Scientist: The target is an AraC-type arabinose-binding/dimerisation domain-containing protein from Bacteria, and the binder is a nanobody. Every structure and outcome we discuss is computed, not measured: each effect comes from comparing the interface scores a structure prediction model gives to the designs.

Target sequence: MQTASIFQNVTFQDKKPKMDLLLETNGSKEYRLAFAEGQYLKEHTTAASIIVEIVEGNIDFGVNGSKISLTKGMLVTLEPNVPHDLFAITQSIVRLSIHKKD
Starting nanobody, our first template: QVQLQESGGGLVQAGGSLRLSCAASGNPFSGYFMGWYRQAPGKEREFVAAIRGTGRIHYADSVKGRFTISRDNAKNTVYLQMNSLKPEDTAVYYCASVGNEYWGQGTQVTVSS

Predicted starting complex, target first:
């Protein structure tokens, strides 16, 4: 049994959100993204299926020209190679689950 | 390549107003947001306001209702209208193309009590 805390040892950096690996299993990597208010993770793709969960805060989430405000407890899934971006409306903590295959 | 130049800073008394301008060359919305950030001496840079290329706007709680971000696409310029200024608003204000690493040199705003 592996455990991690999404809230312990959270740090922020000046310009970019801080990405930390919390847990890794045979099926997934579980990351924390710590956004200071106004930080932006610019449009990118991931070669795997992902789940994005807003653990705290408020994120303007962009995908294929659509924009969605996501708040605490909301989740979104993306298929591989779908472009997306994240802007932190408030200081936010985001959990990112990346599926390991294909 | 984006180049950003702020203007409109200065000295103003508390309760007064200033309008900052950020003139851009190139495609300032290539990072999807243009924003204003500020940094007071001895403090970390903090978010003030941002506007997405599609017009969506966000403000820091500390400035909501007092500051208004806008843009003029014909002039390739983003504005920050600052009303009801407080001494706590004293800082260097930076314009940025958020996510694309382009920042202006900053303009000083000083609010006296």
């Amino acid at each position: 049994m592996q455990t991690a805390s999404i809230f312990q040892n959270v740090t922020f950096q000046d310009k970019k959100p801080k990405m930390d690996l919390l847990l890794e299993t045979n099926g997934s990597k579980e990351y924390r993204l710590a956004f200071a208010e106004g930080q932006y993770l610019k449009e990118h793709t991931t070669a795997a299926s992902i789940i994005v969960e807003i653990v705290e805060g408020n994120i303007d989430f962009g995908v294929n020209g659509s924009k969605i405000s996501l708040t605490k407890g909301m989740l979104v899934t993306l298929e591989p190679n779908v472009p997306h971006d994240l802007f932190a409306i408030t200081q936010s903590i985001v959990r990112l689950s990346i599926h390991k295959k294909d | 390549q984006v180049q950003l130049q702020e203007s409109g800073g200065g000295l103003v008394q508390a309760g007064g107003s200033l309008r900052l301008s950020c003139a851009a060359s190139g495609n300032p919305f290539s990072g999807y947001f243009m924003g204003w950030y500020r940094q007071a001496p001895g403090k970390e840079r903090e978010f003030v306001a941002a506007i997405r290329g599609t017009g969506r706007i966000h403000y820091a709680d500390s400035v909501k209702g007092r500051f208004t971000i806008s843009r003029d696409n014909a002039k390739n310029t983003v504005y920050l209208q600052m009303n009801s200024l407080k001494p706590e608003d004293t800082a260097v204000y930076y314009c940025a193309s958020v996510g694309n690493e382009y920042w202006g040199q900053g303009t000083q705003v000083t609010v006296s009590s």

Scientist: Is binding gained or reduced with G31M?

Colleague: Reduced, by prediction. Gly31 is in CDR1 and makes no steady contact with the target, so no lost contact explains the drop. With Met31 the model can't settle on a placement for the binder. Perhaps a bulky, flexible side chain disturbs a loop that works better with none. The template keeps Gly31.

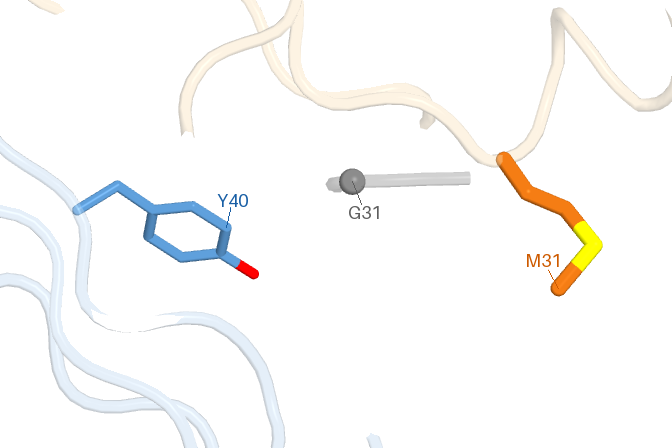
Close-up of G31M laid onto the earlier design's pose, with the old side chain in gray, the new one in orange and target residue Tyr40 in blue. In every panel, a dashed line is a polar contact in that particular model; some don't hold up in repeat predictions, and the text doesn't count them.

Scientist: Next is F33K, also in CDR1. Is complex formation with the target favoured or disfavoured by it?

Colleague: Strongly disfavoured, according to the model. In the template, binder Phe33 lies against target Tyr40 and Phe87, an aromatic side chain on two aromatic neighbours. Lys33 leaves no reliable docked arrangement. The likely reason is that a charged side chain is a poor substitute for an aromatic ring on such a greasy surface. Phe33 stays.

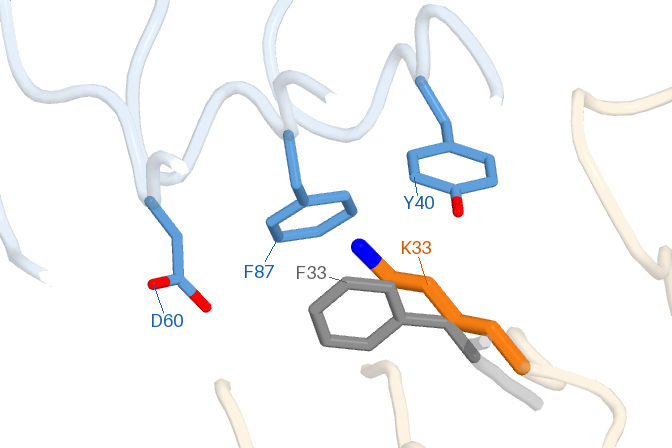
Close-up of F33K, with target residues Tyr40, Asp60 and Phe87 drawn.

Scientist: True or false: Y32R + F33I + H58V would boost the binder's affinity for the target.

Colleague: False; predicted affinity goes down. Tyr32 has no steady target contact to lose, but the other two positions do. Phe33 covers target Tyr40 and Phe87, while His58, in CDR2, hydrogen-bonds to target Asp60 and packs on Asp60, Phe87 and Ile89. The variant has no dependable pose. Val58 can't hydrogen-bond through its side chain, which may contribute, but three mutations arrive together and none can be singled out. The template is still the starting design.

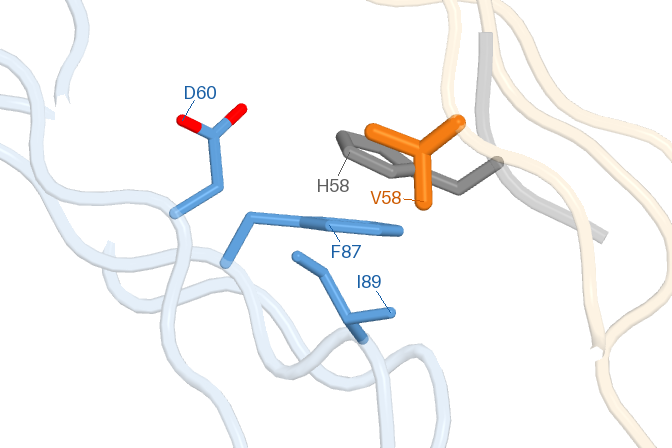
Close-up of H58V, with target residues Asp60, Phe87 and Ile89 drawn.

Scientist: Describe the binding consequence of the T54W variant.

Colleague: Improvement, as predicted. Thr54 sits in CDR2 without a steady target contact. Trp54 packs on target Gly65, and nearby Arg56 of the binder now hydrogen-bonds to the backbone of target Ser66. A large aromatic side chain probably offers surface that threonine lacks. One feature looks less welcome: binder Arg45 comes close to target Lys15, which has the same charge. T54W goes into the template.

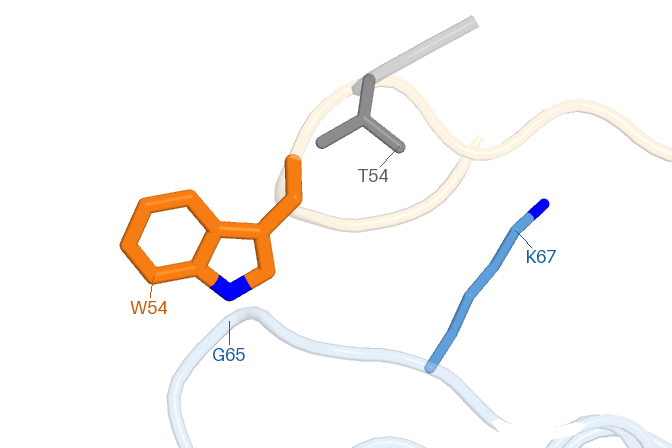
Close-up of T54W, with target residues Gly65 and Lys67 drawn.

Scientist: Before I put V98L + G99N on the order sheet, tell me: does it hurt binding to the target?

Colleague: No, the model says it actually helps. Both positions are in CDR3. Val98 only grazes target Lys42, whereas Leu98 packs on target Tyr40 and Phe87. Asn99 still makes only light contact, with Tyr40 and Lys42. The larger hydrophobic side chain at 98 plausibly suits that aromatic pair, though the mutations were not tested apart. There is a cost, as Trp54 gives up its packing on Gly65. Both mutations join T54W in the template.

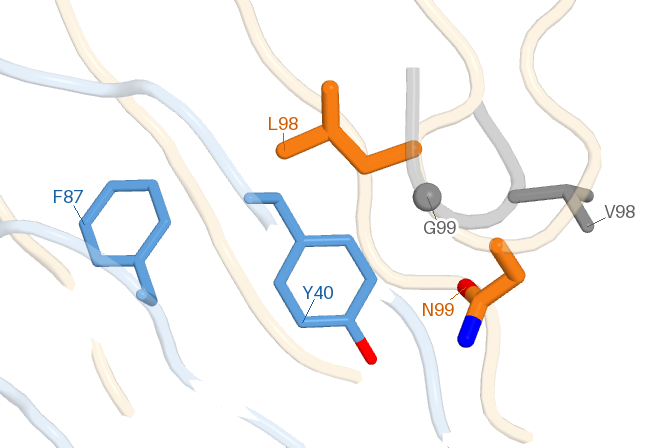
Close-up of V98L + G99N, the old binder laid onto the new pose, with target residues Tyr40 and Phe87 drawn.

Scientist: Is binding gained or reduced with A50L?

Colleague: Reduced, and by a wide margin in the prediction. Ala50, in CDR2, packs on target Phe87. Leu50 is also hydrophobic, so polarity isn't the issue; size may be. With the longer side chain the model finds no pose it trusts, which suggests there is little spare room here. Since this is a single mutation, the loss belongs to position 50. Ala50 stays.

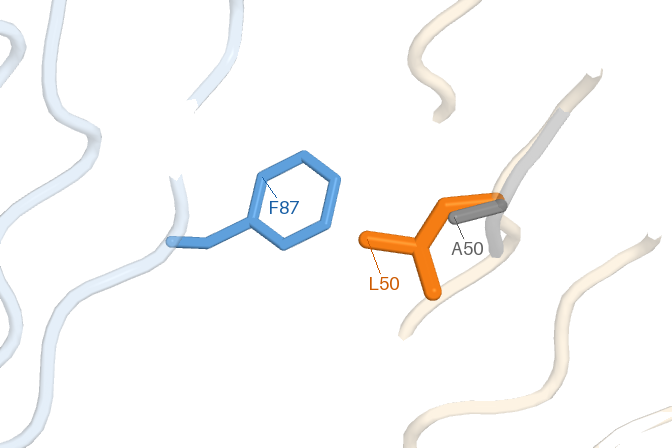
Close-up of A50L, with target residue Phe87 drawn.

Scientist: Is complex formation with the target favoured or disfavoured by F33L + R56N + N99V?

Colleague: Heavily disfavoured in the prediction. Leu33 still packs on target Tyr40 but no longer on Phe87. Arg56, in CDR2, had a salt bridge with target Asp60; Asn56 has only a hydrogen bond there, though it still packs on Lys67. Val99 gains packing on Tyr40, yet binder Glu101 loses its salt bridge with target Lys42. The lost aromatic and charged contacts probably outweigh that gain, but the shares can't be separated. The template is unchanged.

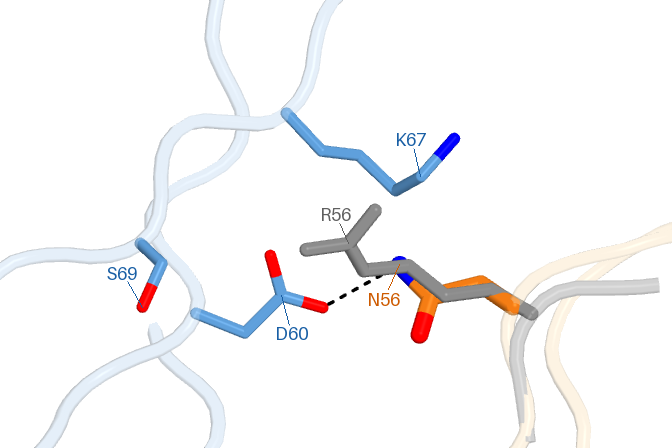
Close-up of R56N, with target residues Asp60, Lys67 and Ser69 drawn.

Scientist: True or false: F33P + H58K + L98S would boost the binder's affinity for the target.

Colleague: False; modelled affinity falls sharply. The three template residues, Phe33, His58 and Leu98, all pack on target Phe87, and the variant replaces every one of them. No credible pose survives. Lys58 might look attractive beside target Asp60, but that position also faces Phe87 and Ile89, where a charge is less at home. Ser98 is small and polar, a weak stand-in for leucine. Which mutation does most harm is unresolved, and all three are dropped.

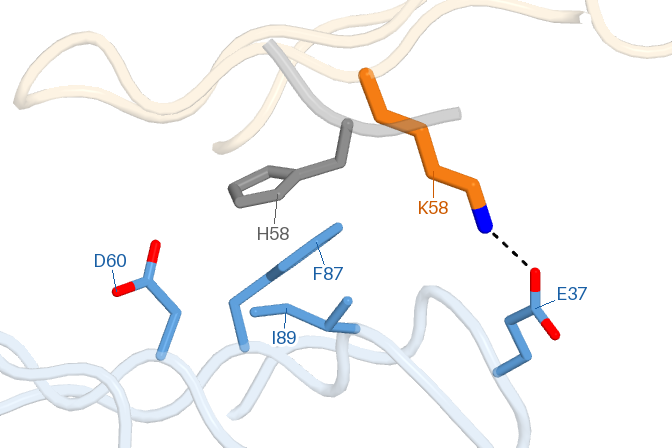
Close-up of H58K, with target residues Glu37, Asp60, Phe87 and Ile89 drawn.

Scientist: Describe the binding consequence of the F33R + R56T + L98S variant.

Colleague: Decline, and a large one by prediction. Phe33 and Leu98 are the template's hydrophobic contacts with target Tyr40 and Phe87, and here they become charged and polar. Thr56 also cannot form the salt bridge that Arg56 has with target Asp60. The model loses its confident placement, plausibly because so much hydrophobic contact goes at once. The template keeps all three original residues.

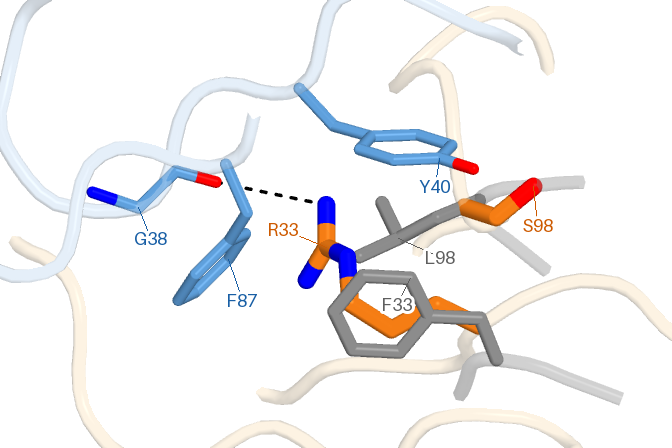
Close-up of F33R + L98S, with target residues Gly38, Tyr40 and Phe87 drawn.

Scientist: Before I put G31L + H58A + E101D on the order sheet, tell me: does it hurt binding to the target?

Colleague: Yes, predicted binding suffers badly. Leu31, like Gly31, has no steady target contact. Ala58 loses the hydrogen bond to target Asp60 and only skims Phe87 and Ile89. In CDR3, Glu101 has salt bridges with target Lys16 and Lys42, while Asp101 reaches neither. Aspartate keeps the negative charge but is shorter, which may be why. The trio can't be untangled, and the template stands.

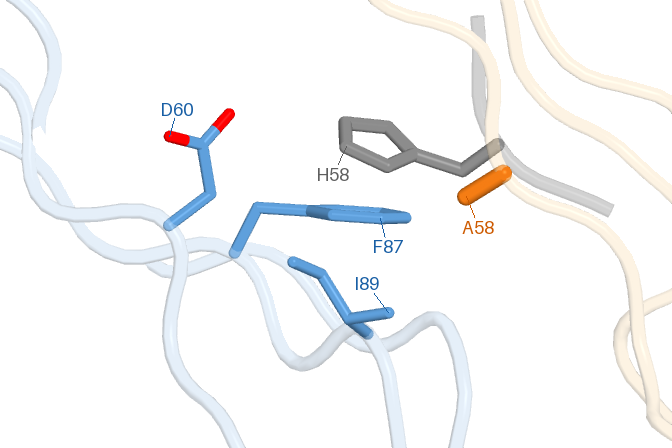
Close-up of H58A, with target residues Asp60, Phe87 and Ile89 drawn.

Scientist: Is binding gained or reduced with F33Y + R52D + N99Y?

Colleague: Reduced, the model predicts. Tyr33 looks good by itself: it keeps the packing on target Tyr40 and Phe87 and adds a hydrogen bond to Asp60. Tyr99 gains packing on target Lys42. Against that, Arg52, in CDR2, has a salt bridge with target Asp85 that Asp52 cannot make, since the two would carry the same charge. Glu101 also loses its salt bridge with Lys42. Those charge losses may dominate, but F33Y alone remains untested. Nothing is carried forward.

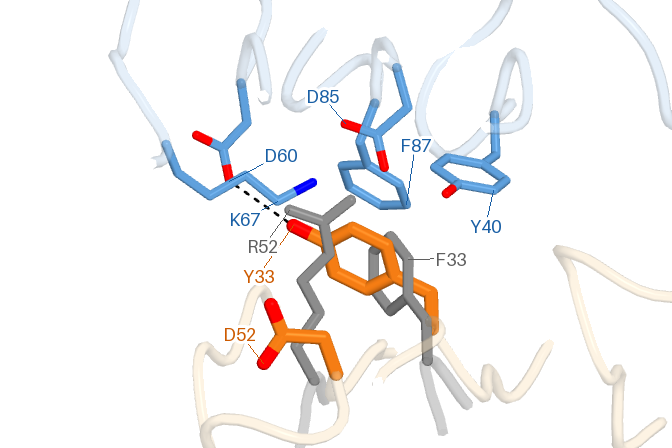
Close-up of F33Y + R52D, with target residues Tyr40, Asp60, Lys67, Asp85 and Phe87 drawn.

Scientist: Is complex formation with the target favoured or disfavoured by R52G + L98F?

Colleague: Disfavoured by a large margin, in the model's view. Gly52 has no side chain with which to replace the Arg52 salt bridge to target Asp85 or the packing on Lys67. Phe98 is hydrophobic, as Leu98 is, but no trustworthy pose emerges to show whether it fits against Tyr40 and Phe87. Losing the arginine is a reasonable suspect, not a proven one. The template keeps Arg52 and Leu98.

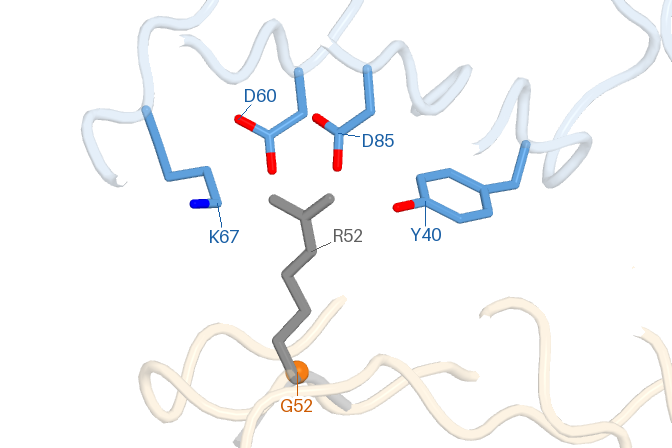
Close-up of R52G laid onto the earlier design's pose, with target residues Tyr40, Asp60, Lys67 and Asp85 drawn.

Scientist: True or false: W54D + R56I + H58Y would boost the binder's affinity for the target.

Colleague: True, predicted affinity goes up. On contacts alone that is surprising. Trp54 was packing on target Lys67, and Asp54 makes no steady contact. Arg56 had its salt bridge with Asp60, and Ile56 touches nothing consistently. Tyr58, however, keeps everything His58 had: the hydrogen bond to Asp60 and the packing on Asp60, Phe87 and Ile89. Its larger aromatic ring may suit that mixed patch better, but the contacts don't account for the whole gain. All three mutations enter the template, so Trp54 is gone.

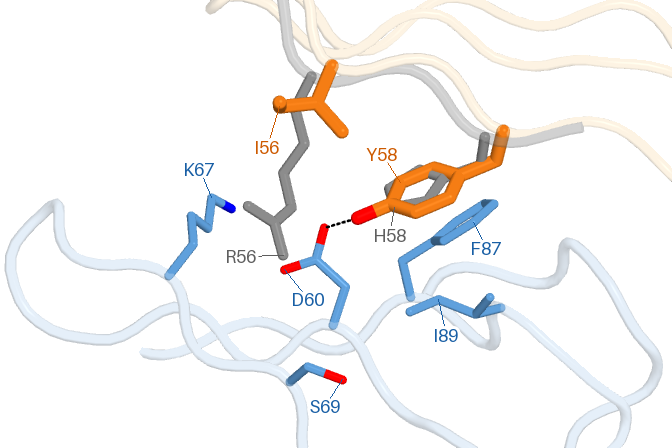
Close-up of R56I + H58Y, with target residues Asp60, Lys67, Ser69, Phe87 and Ile89 drawn.

Scientist: Describe the binding consequence of the R52Q + Y59F + E101L variant.

Colleague: Decline, by prediction. In the current template Arg52 has a salt bridge with target Asp60, and uncharged Gln52 only brushes Lys67. Leu101 packs on target Lys16 but cannot replace the salt bridges from Glu101 to Lys16 and Lys42. Tyr59 made only slight contact with target Glu37, and Phe59 makes none that lasts. Lost charge pairing is the likeliest theme, though the blame is shared. The template doesn't move.

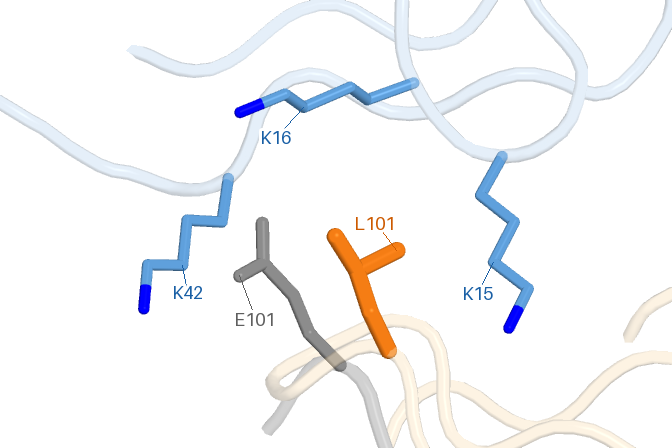
Close-up of E101L, with target residues Lys15, Lys16 and Lys42 drawn.

Scientist: Before I put L98W + N99D on the order sheet, tell me: does it hurt binding to the target?

Colleague: Yes, severely, if the prediction holds. Yet Trp98 still packs on target Tyr40 and Phe87 and even hydrogen-bonds to the backbone of Gly38. The damage shows up elsewhere: Ala50 no longer packs on Phe87, and Arg52 loses its salt bridge with Asp60. The bulk of tryptophan may be displacing its neighbours, but the contacts don't fully explain so large a drop. Leu98 and Asn99 stay.

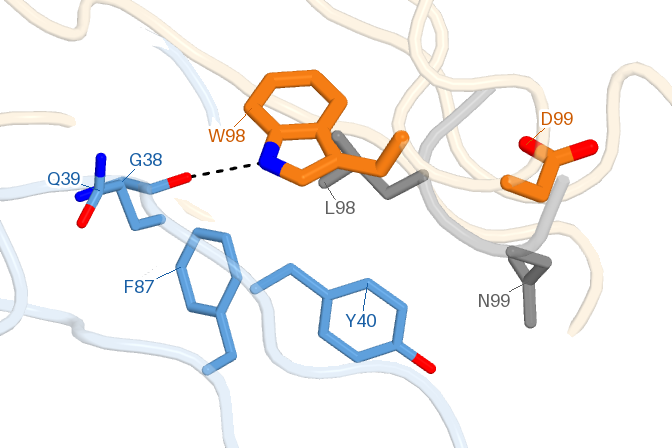
Close-up of L98W + N99D, with target residues Gly38, Gln39, Tyr40 and Phe87 drawn.

Scientist: Is binding gained or reduced with L98Y?

Colleague: Reduced, again by a lot in the prediction. Tyr98 packs on target Lys42 instead of Tyr40 and Phe87, and Glu101 loses its contacts with Lys42. New salt bridges, from Arg52 to Asp85 and from Asp54 to Lys67, don't rescue it. The more polar side chain probably gives up hydrophobic contact that leucine provides. This mutation is alone, so the loss is tied to position 98.

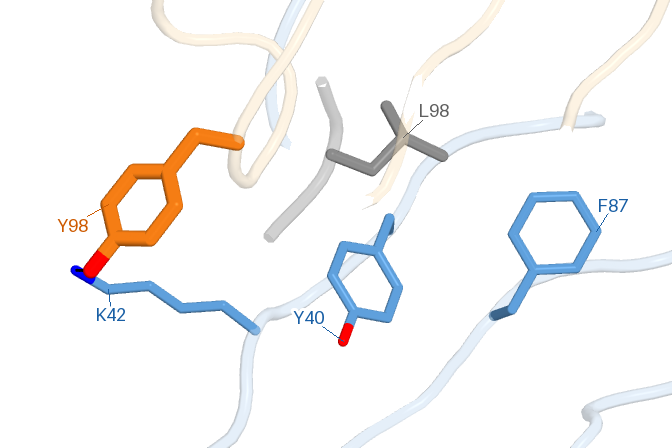
Close-up of L98Y, with target residues Tyr40, Lys42 and Phe87 drawn.

Scientist: So which design ends up best?

Colleague: The template that came out of W54D + R56I + H58Y. Relative to the starting nanobody it carries T54D, R56I, H58Y, V98L and G99N. It is predicted to be far better than the start, with moderate confidence in its interface.

Final nanobody: QVQLQESGGGLVQAGGSLRLSCAASGNPFSGYFMGWYRQAPGKEREFVAAIRGDGIIYYADSVKGRFTISRDNAKNTVYLQMNSLKPEDTAVYYCASLNNEYWGQGTQVTVSS

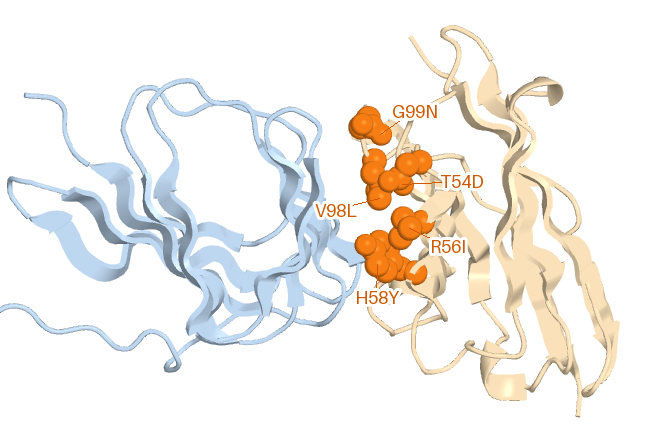
The whole final complex, with the target in pale blue, the binder in pale orange and the side chains that differ from the start as orange spheres.

Scientist: What does this target want from a binder?

Colleague: The predictions favor a hydrophobic centre with charge pairs around it. For the centre, target Tyr40 and Phe87 want Phe33 and Leu98 from the binder. Lysine at 33 and tyrosine at 98 each fail alone, and every other replacement tried there sits in a losing variant. Tyr33 keeps the contacts, so it remains an open question. Position 50 should stay small, as alanine.

Position 58 wants a side chain that can both hydrogen-bond to target Asp60 and pack on Phe87 and Ile89. Tyrosine is the best supported, while valine, lysine and alanine appear only in losing combinations.

Around the edge, keep Arg52 for the target's acidic Asp60 and Asp85, and Glu101 for its Lys16 and Lys42. Their replacements all came in combinations, so that advice is firm on charge but less certain on size. Positions 54 and 56 look more forgiving: tryptophan at 54 helps at first, yet the best design has aspartate there and isoleucine at 56, neither in steady contact.

Avoid charge or small polar groups against Tyr40 and Phe87, extra bulk at 50, and side chains added at Gly31, even though that glycine touches nothing.